Student: What is the target, and where does the binder sit? Here are the starting sequences, each numbered sequentially along its chain.

Target: MRNFRKLDIWNEARFLAKEVYLVSSKLPSSEQFGLISQINRCVISIPANIAEGSAKDSQKDFIRFLQISLGSAFELESHLILCIELNFFNENDLNLTIDKVQVLQKRISALIKYNQNSTLTL

Starting nanobody: EVQLQESGGGLVQAGGSLRLSCAASGSISSALMMGWYRQAPGKQREVVAVIFFDGDTHYVDSVKGRFTISRDNAKNTVYLQMNSLKPEDTAVYYCNVEDANPRGESEWGKGTLVTVSS

The two are predicted to dock like this:
Amino acid sequence: MRNFRKLDIWNEARFLAKEVYLVSSKLPSSEQFGLISQINRCVISIPANIAEGSAKDSQKDFIRFLQISLGSAFELESHLILCIELNFFNENDLNLTIDKVQVLQKRISALIKYNQNSTLTL
Amino acid sequence: EVQLQESGGGLVQAGGSLRLSCAASGSISSALMMGWYRQAPGKQREVVAVIFFDGDTHYVDSVKGRFTISRDNAKNTVYLQMNSLKPEDTAVYYCNVEDANPRGESEWGKGTLVTVSS
């Protein structure tokens, strides 16, 4: 069992969630049950699944929850790109936020691969 | 605990090159990722380039094709080769190393100033 509060990916995910909530709050109210709801749901899911995976006894289960978290991070990127394509934001409004999401995806992927390699070397 | 020391900053004209170094006090061979970040006055710290334990890399779009990150595990050092420098690259550059099993809070170093004059 791991202390998720010490994981950099968990801390970066919760800071990202705060930033993304500010972004989604600028979407029109007609999206309250559309893009606003979907964006907020997936960005919350990223740190939640890292934390849940940290409670697992097995490394295999930890990896499984990290994979769920990674899936939510990809979903978030898709929604943010769609916000630009639908003209809710300009590319310059979101490019730094999207870069942070992409870095977080790579961080989660690296931790998954690291734990897979540790399993193989035992 | 690994301590980090950045070096290699300075004043350079636009179009020039610099190589930043980040020396670690201990082994970096088990690090999950290592990276370079920068902070311009009045702006948030942003990722510039990262290199992962498996050799994969990420660059922010504004530096792709111009900057190259690399690591030398034998010397416990991470490098950032910065080519075709632009005035907008002016910032304090920070190095960071992330452990897969962190034991304490990460501390940022003092950084190294890069100034690119037009």

Tutor: The target is a four helix bundle protein from Flavobacteriaceae, possibly just one domain of it. The site is a helical face running from D99 to Y114, plus K6, L7 and D8. It mixes basic residues such as K106, R107 and K113 with nonpolar ones such as V103, A110 and L111. All structures and outcomes here are computed, not measured.

Student: What does L32N+D54Y do to the nanobody?

Tutor: The predicted effect is strongly negative. Originally, L32 in CDR1 rests against the target's A110 and L111, and D54 in CDR2 forms a salt bridge with its K113. The variant gives up both a nonpolar side chain and a charge, and cannot be placed reliably.

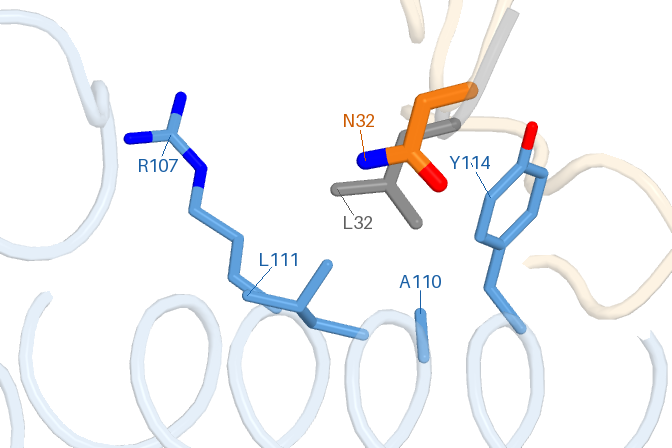
L32N overlaid on the earlier pose near target A110 and L111, with the old side chain gray, the new one orange and target residues blue. The close-ups each come from a single predicted structure, whose polar contacts are dashed; the text follows the consensus of the predictions, so the two can differ.

Student: And L32K+T57S?

Tutor: That is a much poorer predicted binder, with no dependable pose. Lysine brings charge to the nonpolar patch L32 covers, near the target's R107. T57 in CDR2 hydrogen-bonds to target K106 through backbone, which serine could in principle preserve, but the two effects cannot be separated.

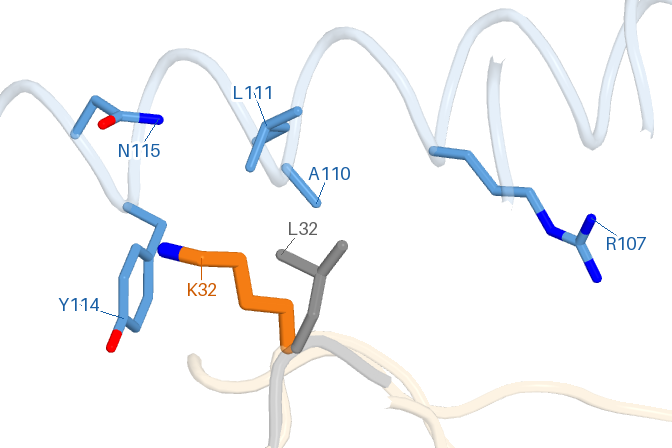
L32K overlaid on the earlier pose near target R107, A110 and L111.

Student: How about D54E+T57S?

Tutor: The predicted effect is negative, and the pose is uncertain. Glutamate keeps the charge that pairs with target K113 but is longer, while serine drops a methyl group. Either change might disturb the fit of CDR2.

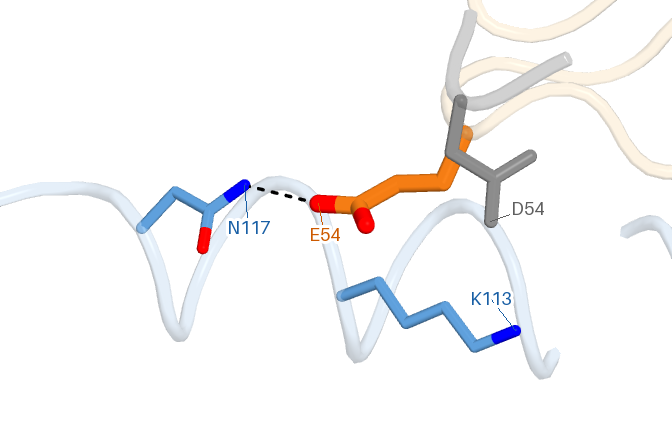
D54E beside target K113 and N117.

Student: What happens with S106Y?

Tutor: The predicted effect is about neutral. The binder's S106, in CDR3, only grazes target D8, and tyrosine finds no lasting partner. The starting design stays.

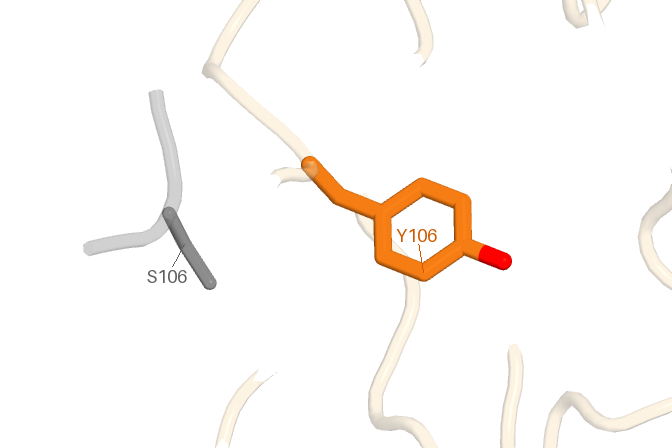
S106Y with the old binder overlaid on the new pose, and no target residue close enough to draw.

Student: And F52W?

Tutor: It makes a far poorer predicted binder. F52 in CDR2 lies against the target's K106, R107 and A110, and with tryptophan no reliable pose emerges. The larger double ring probably does not fit so close to the helix.

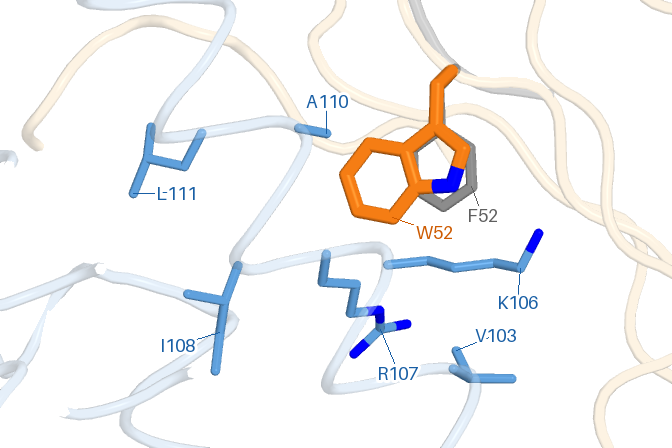
F52W overlaid on the earlier pose near target K106, R107 and A110.

Student: What about L32G+R103K?

Tutor: Here the predicted effect is heavily negative, and the placement is unclear. Glycine removes the side chain covering target A110 and L111, whereas the binder's R103, in CDR3, only brushes target K6. I suspect the lost leucine, though neither mutation appears alone.

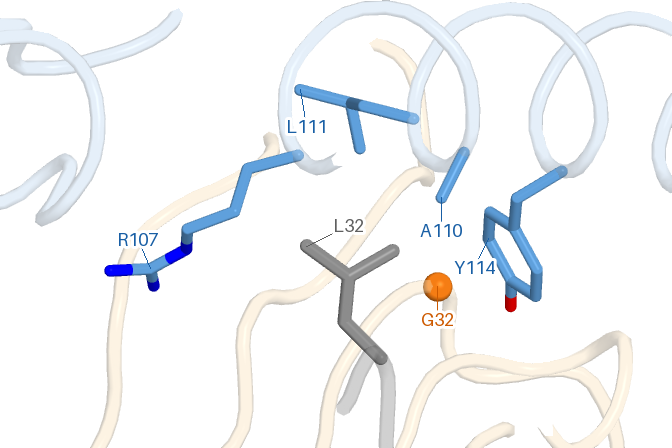
L32G near target A110, L111 and Y114.

Student: How does H58F+N101G fare?

Tutor: It is a better predicted binder and becomes the best design so far. H58 in CDR2 hydrogen-bonds to target D99 and touches V103 and K106. Phenylalanine loses that bond but lies against Q102, V103 and K106, and the binder's V47 now meets V103 too. In CDR3, N101 hardly reaches target Y114, and glycine makes no steady contact. The binder's T57 bond to K106 and P102 contact with L7 disappear. Better nonpolar cover of V103 may explain the gain, but glycine could contribute.

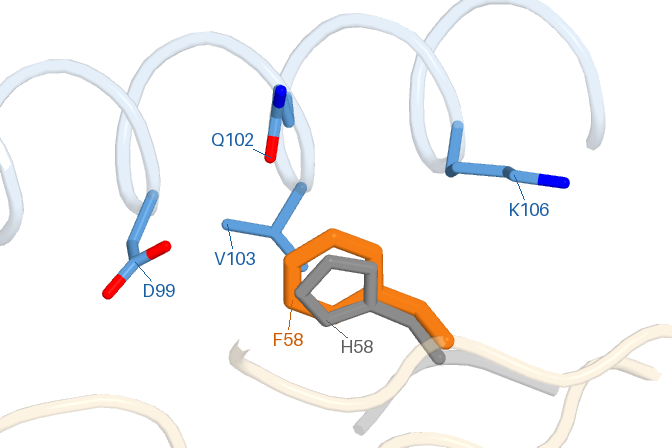
H58F among target D99, Q102, V103 and K106.

Student: What does E98S do on top of that?

Tutor: The predicted effect is strongly positive, so it is carried forward. E98 in CDR3 forms a salt bridge with target R107 but also presses against D8, another acid. Serine hydrogen-bonds to D8 instead. Elsewhere, the binder's N96 gains a hydrogen bond to R107 and its S30 meets Y114, while its V60 leaves D99. Relieving the repulsion seems to be worth more than the salt bridge.

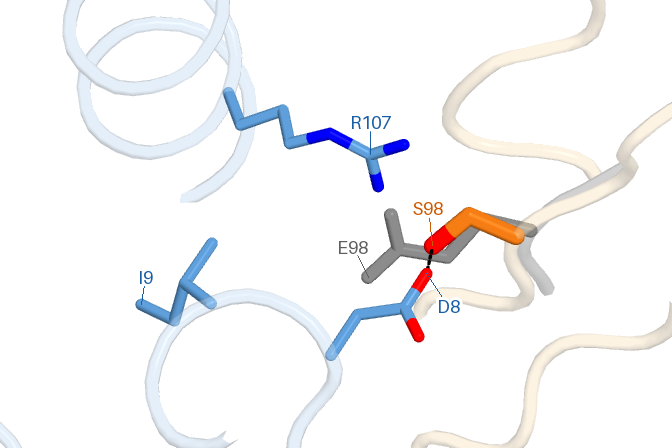
E98S near target D8, I9 and R107.

Student: Then D54E+S98K?

Tutor: This variant is a much poorer predicted binder than the best design so far, and has no trustworthy pose. Lysine might pair with target D8, but it replaces serine's hydrogen bond with a long, positive side chain near R107. D54E also alters the partner of target K113, so the cause is ambiguous.

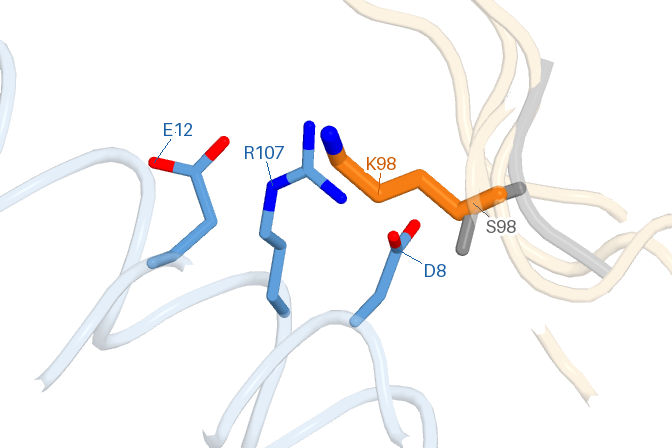
S98K overlaid on the earlier pose near target D8, E12 and R107.

Student: And T57R+R103I?

Tutor: The predicted effect is large and negative. The binder's T57 now only skims target K106, and arginine holds no contact. Isoleucine at 103 grazes target K6 and L7, much as arginine grazes K6. The losses lie elsewhere: the binder's S30 leaves Y114, F58 leaves a contact it has with D99, and N96 loses its bond to R107, although V60 regains D99. The harm appears indirect.

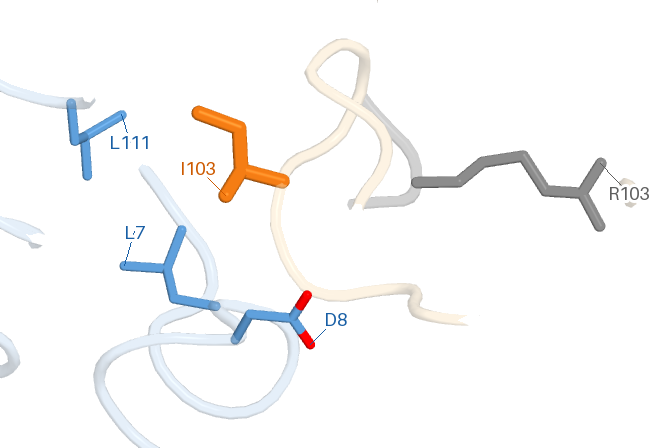
R103I near target L7, D8 and L111, with the old binder overlaid on the new pose.

Student: What about F58V?

Tutor: A far poorer predicted binder results, with no settled placement. F58 spans the target's D99, Q102, V103 and K106. Valine is nonpolar too, but probably too short to cover that stretch.

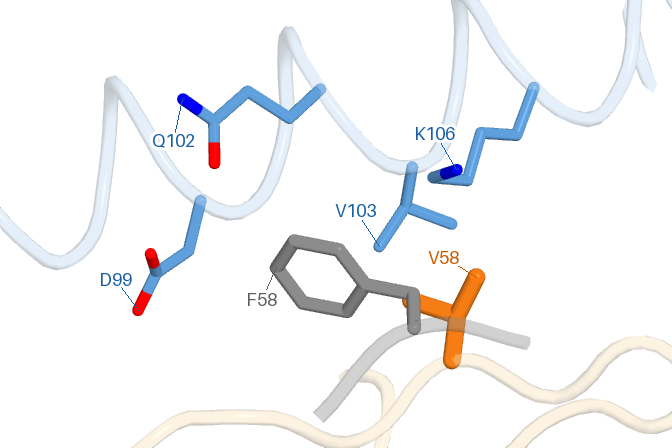
F58V near target D99, Q102, V103 and K106.

Student: And F58I+E105W?

Tutor: The predicted effect is sharply negative, and the pose is unresolved. Isoleucine replaces the same ring, and tryptophan replaces a CDR3 glutamate that scarcely meets target K6. Together with valine, this suggests that position 58 prefers a flat ring to a branched chain, though tryptophan may add harm.

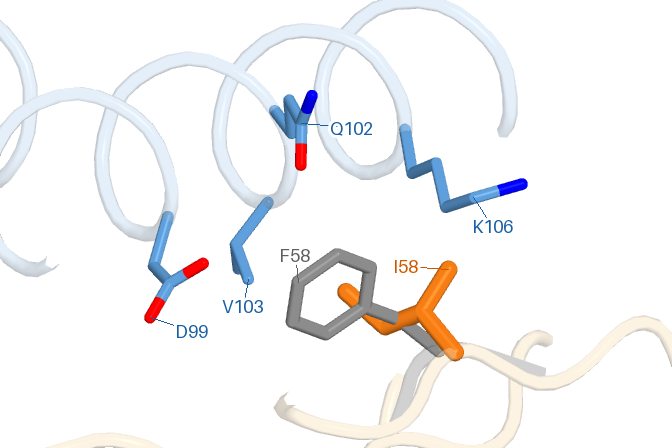
F58I overlaid on the earlier pose near target D99, Q102, V103 and K106.

Student: What comes of S98R+G104F?

Tutor: It is a much poorer predicted binder that cannot be positioned with confidence. Both original CDR3 residues hydrogen-bond to target D8, G104 from backbone to backbone. Arginine could crowd target R107, and phenylalanine could prevent a loop shape that glycine allows.

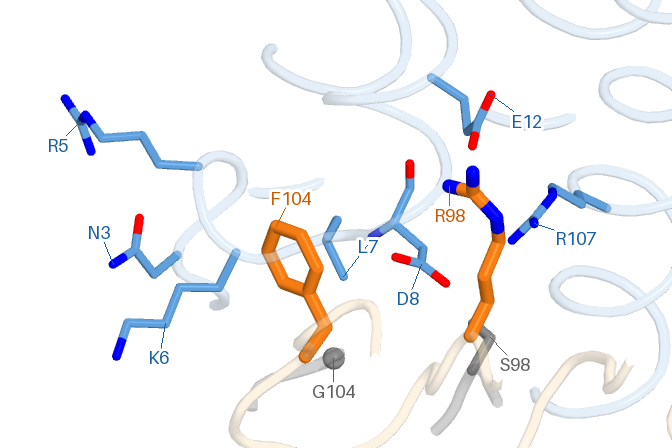
S98R+G104F overlaid on the earlier pose near target K6, L7, D8 and R107.

Student: How about N96E?

Tutor: Its predicted effect is strongly negative. At the base of CDR3, the hydrogen bond from N96 to target R107 becomes a salt bridge, while the binder's S30 loses Y114. These contacts do not explain so large a drop. Burying a charge may cost more than the pairing returns.

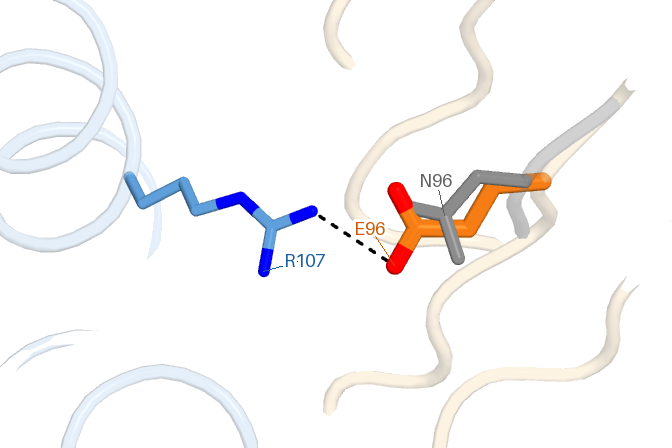
N96E beside target R107.

Student: And M33T+D56W?

Tutor: That pair gives a far poorer predicted binder, with no reliable pose. M33 in CDR1 lies against target R107, and D56 in CDR2 forms a salt bridge with target K106. Threonine shortens the first side chain and tryptophan removes the second's charge, so either could be responsible.

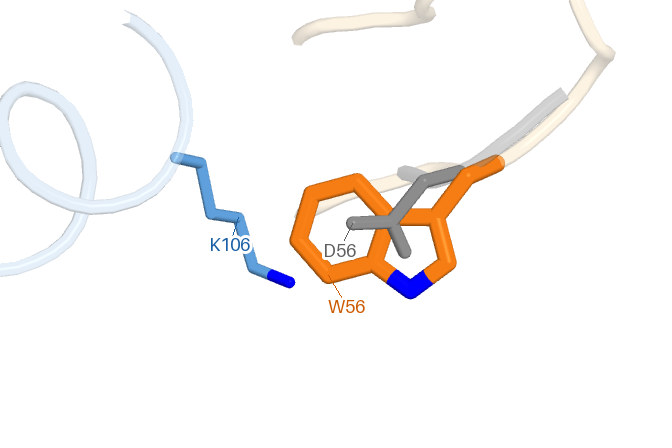
D56W overlaid on the earlier pose beside target K106.

Student: What does F52M+A100D do?

Tutor: The predicted effect is positive, making this the best design so far. Methionine keeps phenylalanine's contacts with target K106, R107 and A110. In CDR3, A100 touches target Y114, whereas aspartate forms a salt bridge with R107, hydrogen-bonds to the backbone of D8 and I9, and nestles against those residues and L111. It is close to D8's negative charge, but the new bonds plausibly compensate.

The binder's V50, D56 and S98 also gain close contact with V103, K106 and D8 respectively, while its S30 leaves Y114 and its L32 leaves A110 and L111. Neither mutation can take sole credit.

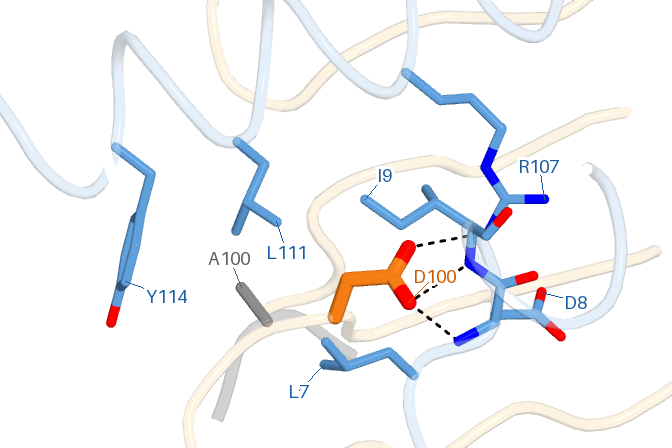
A100D among target D8, I9, R107 and L111.

Student: What about M52L+S98D from there?

Tutor: It is a much poorer predicted binder, and it sits differently. Leucine keeps only target A110 of methionine's partners. S98 by now hydrogen-bonds to target D8 and R107, but aspartate ends up touching K113 and hydrogen-bonding to N117. Another acid near target D8 and the binder's D100 may drive the shift, though leucine could too.

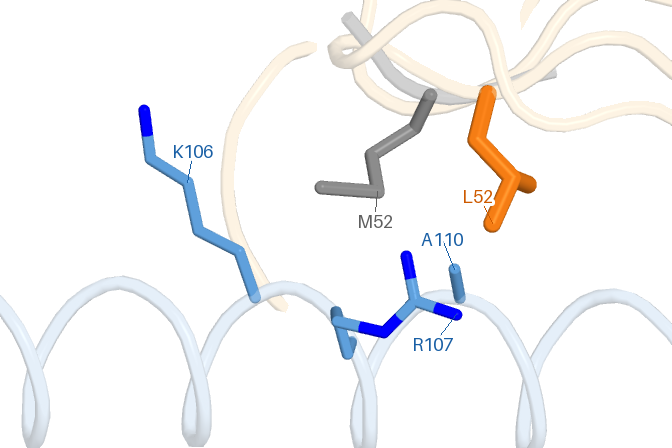
M52L near target K106, R107 and A110.

Student: And D54S+S106G?

Tutor: The predicted effect is markedly negative, a large drop with no dependable pose. D54S removes the charge that pairs with target K113. The binder's S106 now hydrogen-bonds to target D8, and glycine lacks its hydroxyl. Either loss may matter.

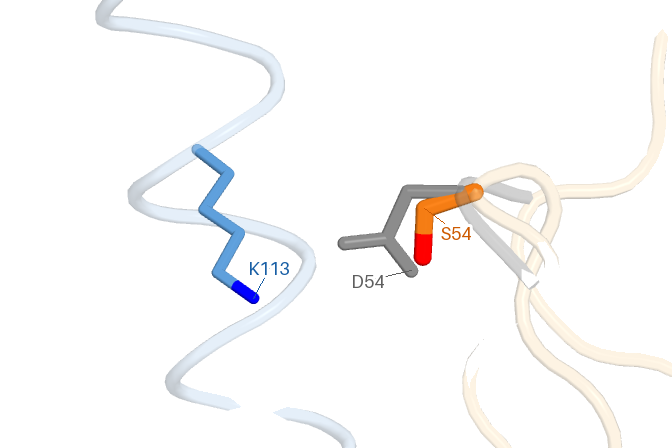
D54S overlaid on the earlier pose beside target K113.

Student: Which design is best overall?

Tutor: The one carrying F52M+H58F+E98S+A100D+N101G. It is a far better predicted binder than the start, with a confidently modelled interface.

Final nanobody: EVQLQESGGGLVQAGGSLRLSCAASGSISSALMMGWYRQAPGKQREVVAVIMFDGDTFYVDSVKGRFTISRDNAKNTVYLQMNSLKPEDTAVYYCNVSDDGPRGESEWGKGTLVTVSS

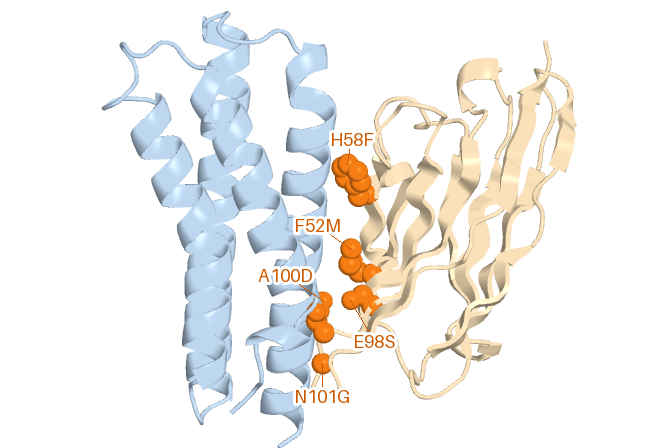
The final complex, with the target pale blue, the binder pale orange and side chains that differ from the start as orange spheres.

Student: So what does this target want from a binder?

Tutor: The predictions favor nonpolar cover along the helix, with charges placed precisely around it. On the binder, that means an aromatic ring at 58, joined by V47 and V50, over target V103, and methionine or phenylalanine at 52 against K106, R107 and A110. M33 lies against target R107, while L32 and F53 meet Y114. Aspartates at 54 and 56 pair with target K113 and K106, and framework Q44 hydrogen-bonds to K100.

Around target D8 and R107, they favor a small, neutral hydrogen-bonding residue at 98, the clearest single gain. The best design also has aspartate at 100, where it reaches both R107 and the target's backbone.

They disfavor tryptophan at 52, valine at 58 and glutamate at 96 or 98. Other charges at 98 and replacements of L32 or D54 also look risky, though that evidence comes from paired mutations. A salt bridge to R107 is not enough in itself: its predicted value seems to depend on what surrounds the acid.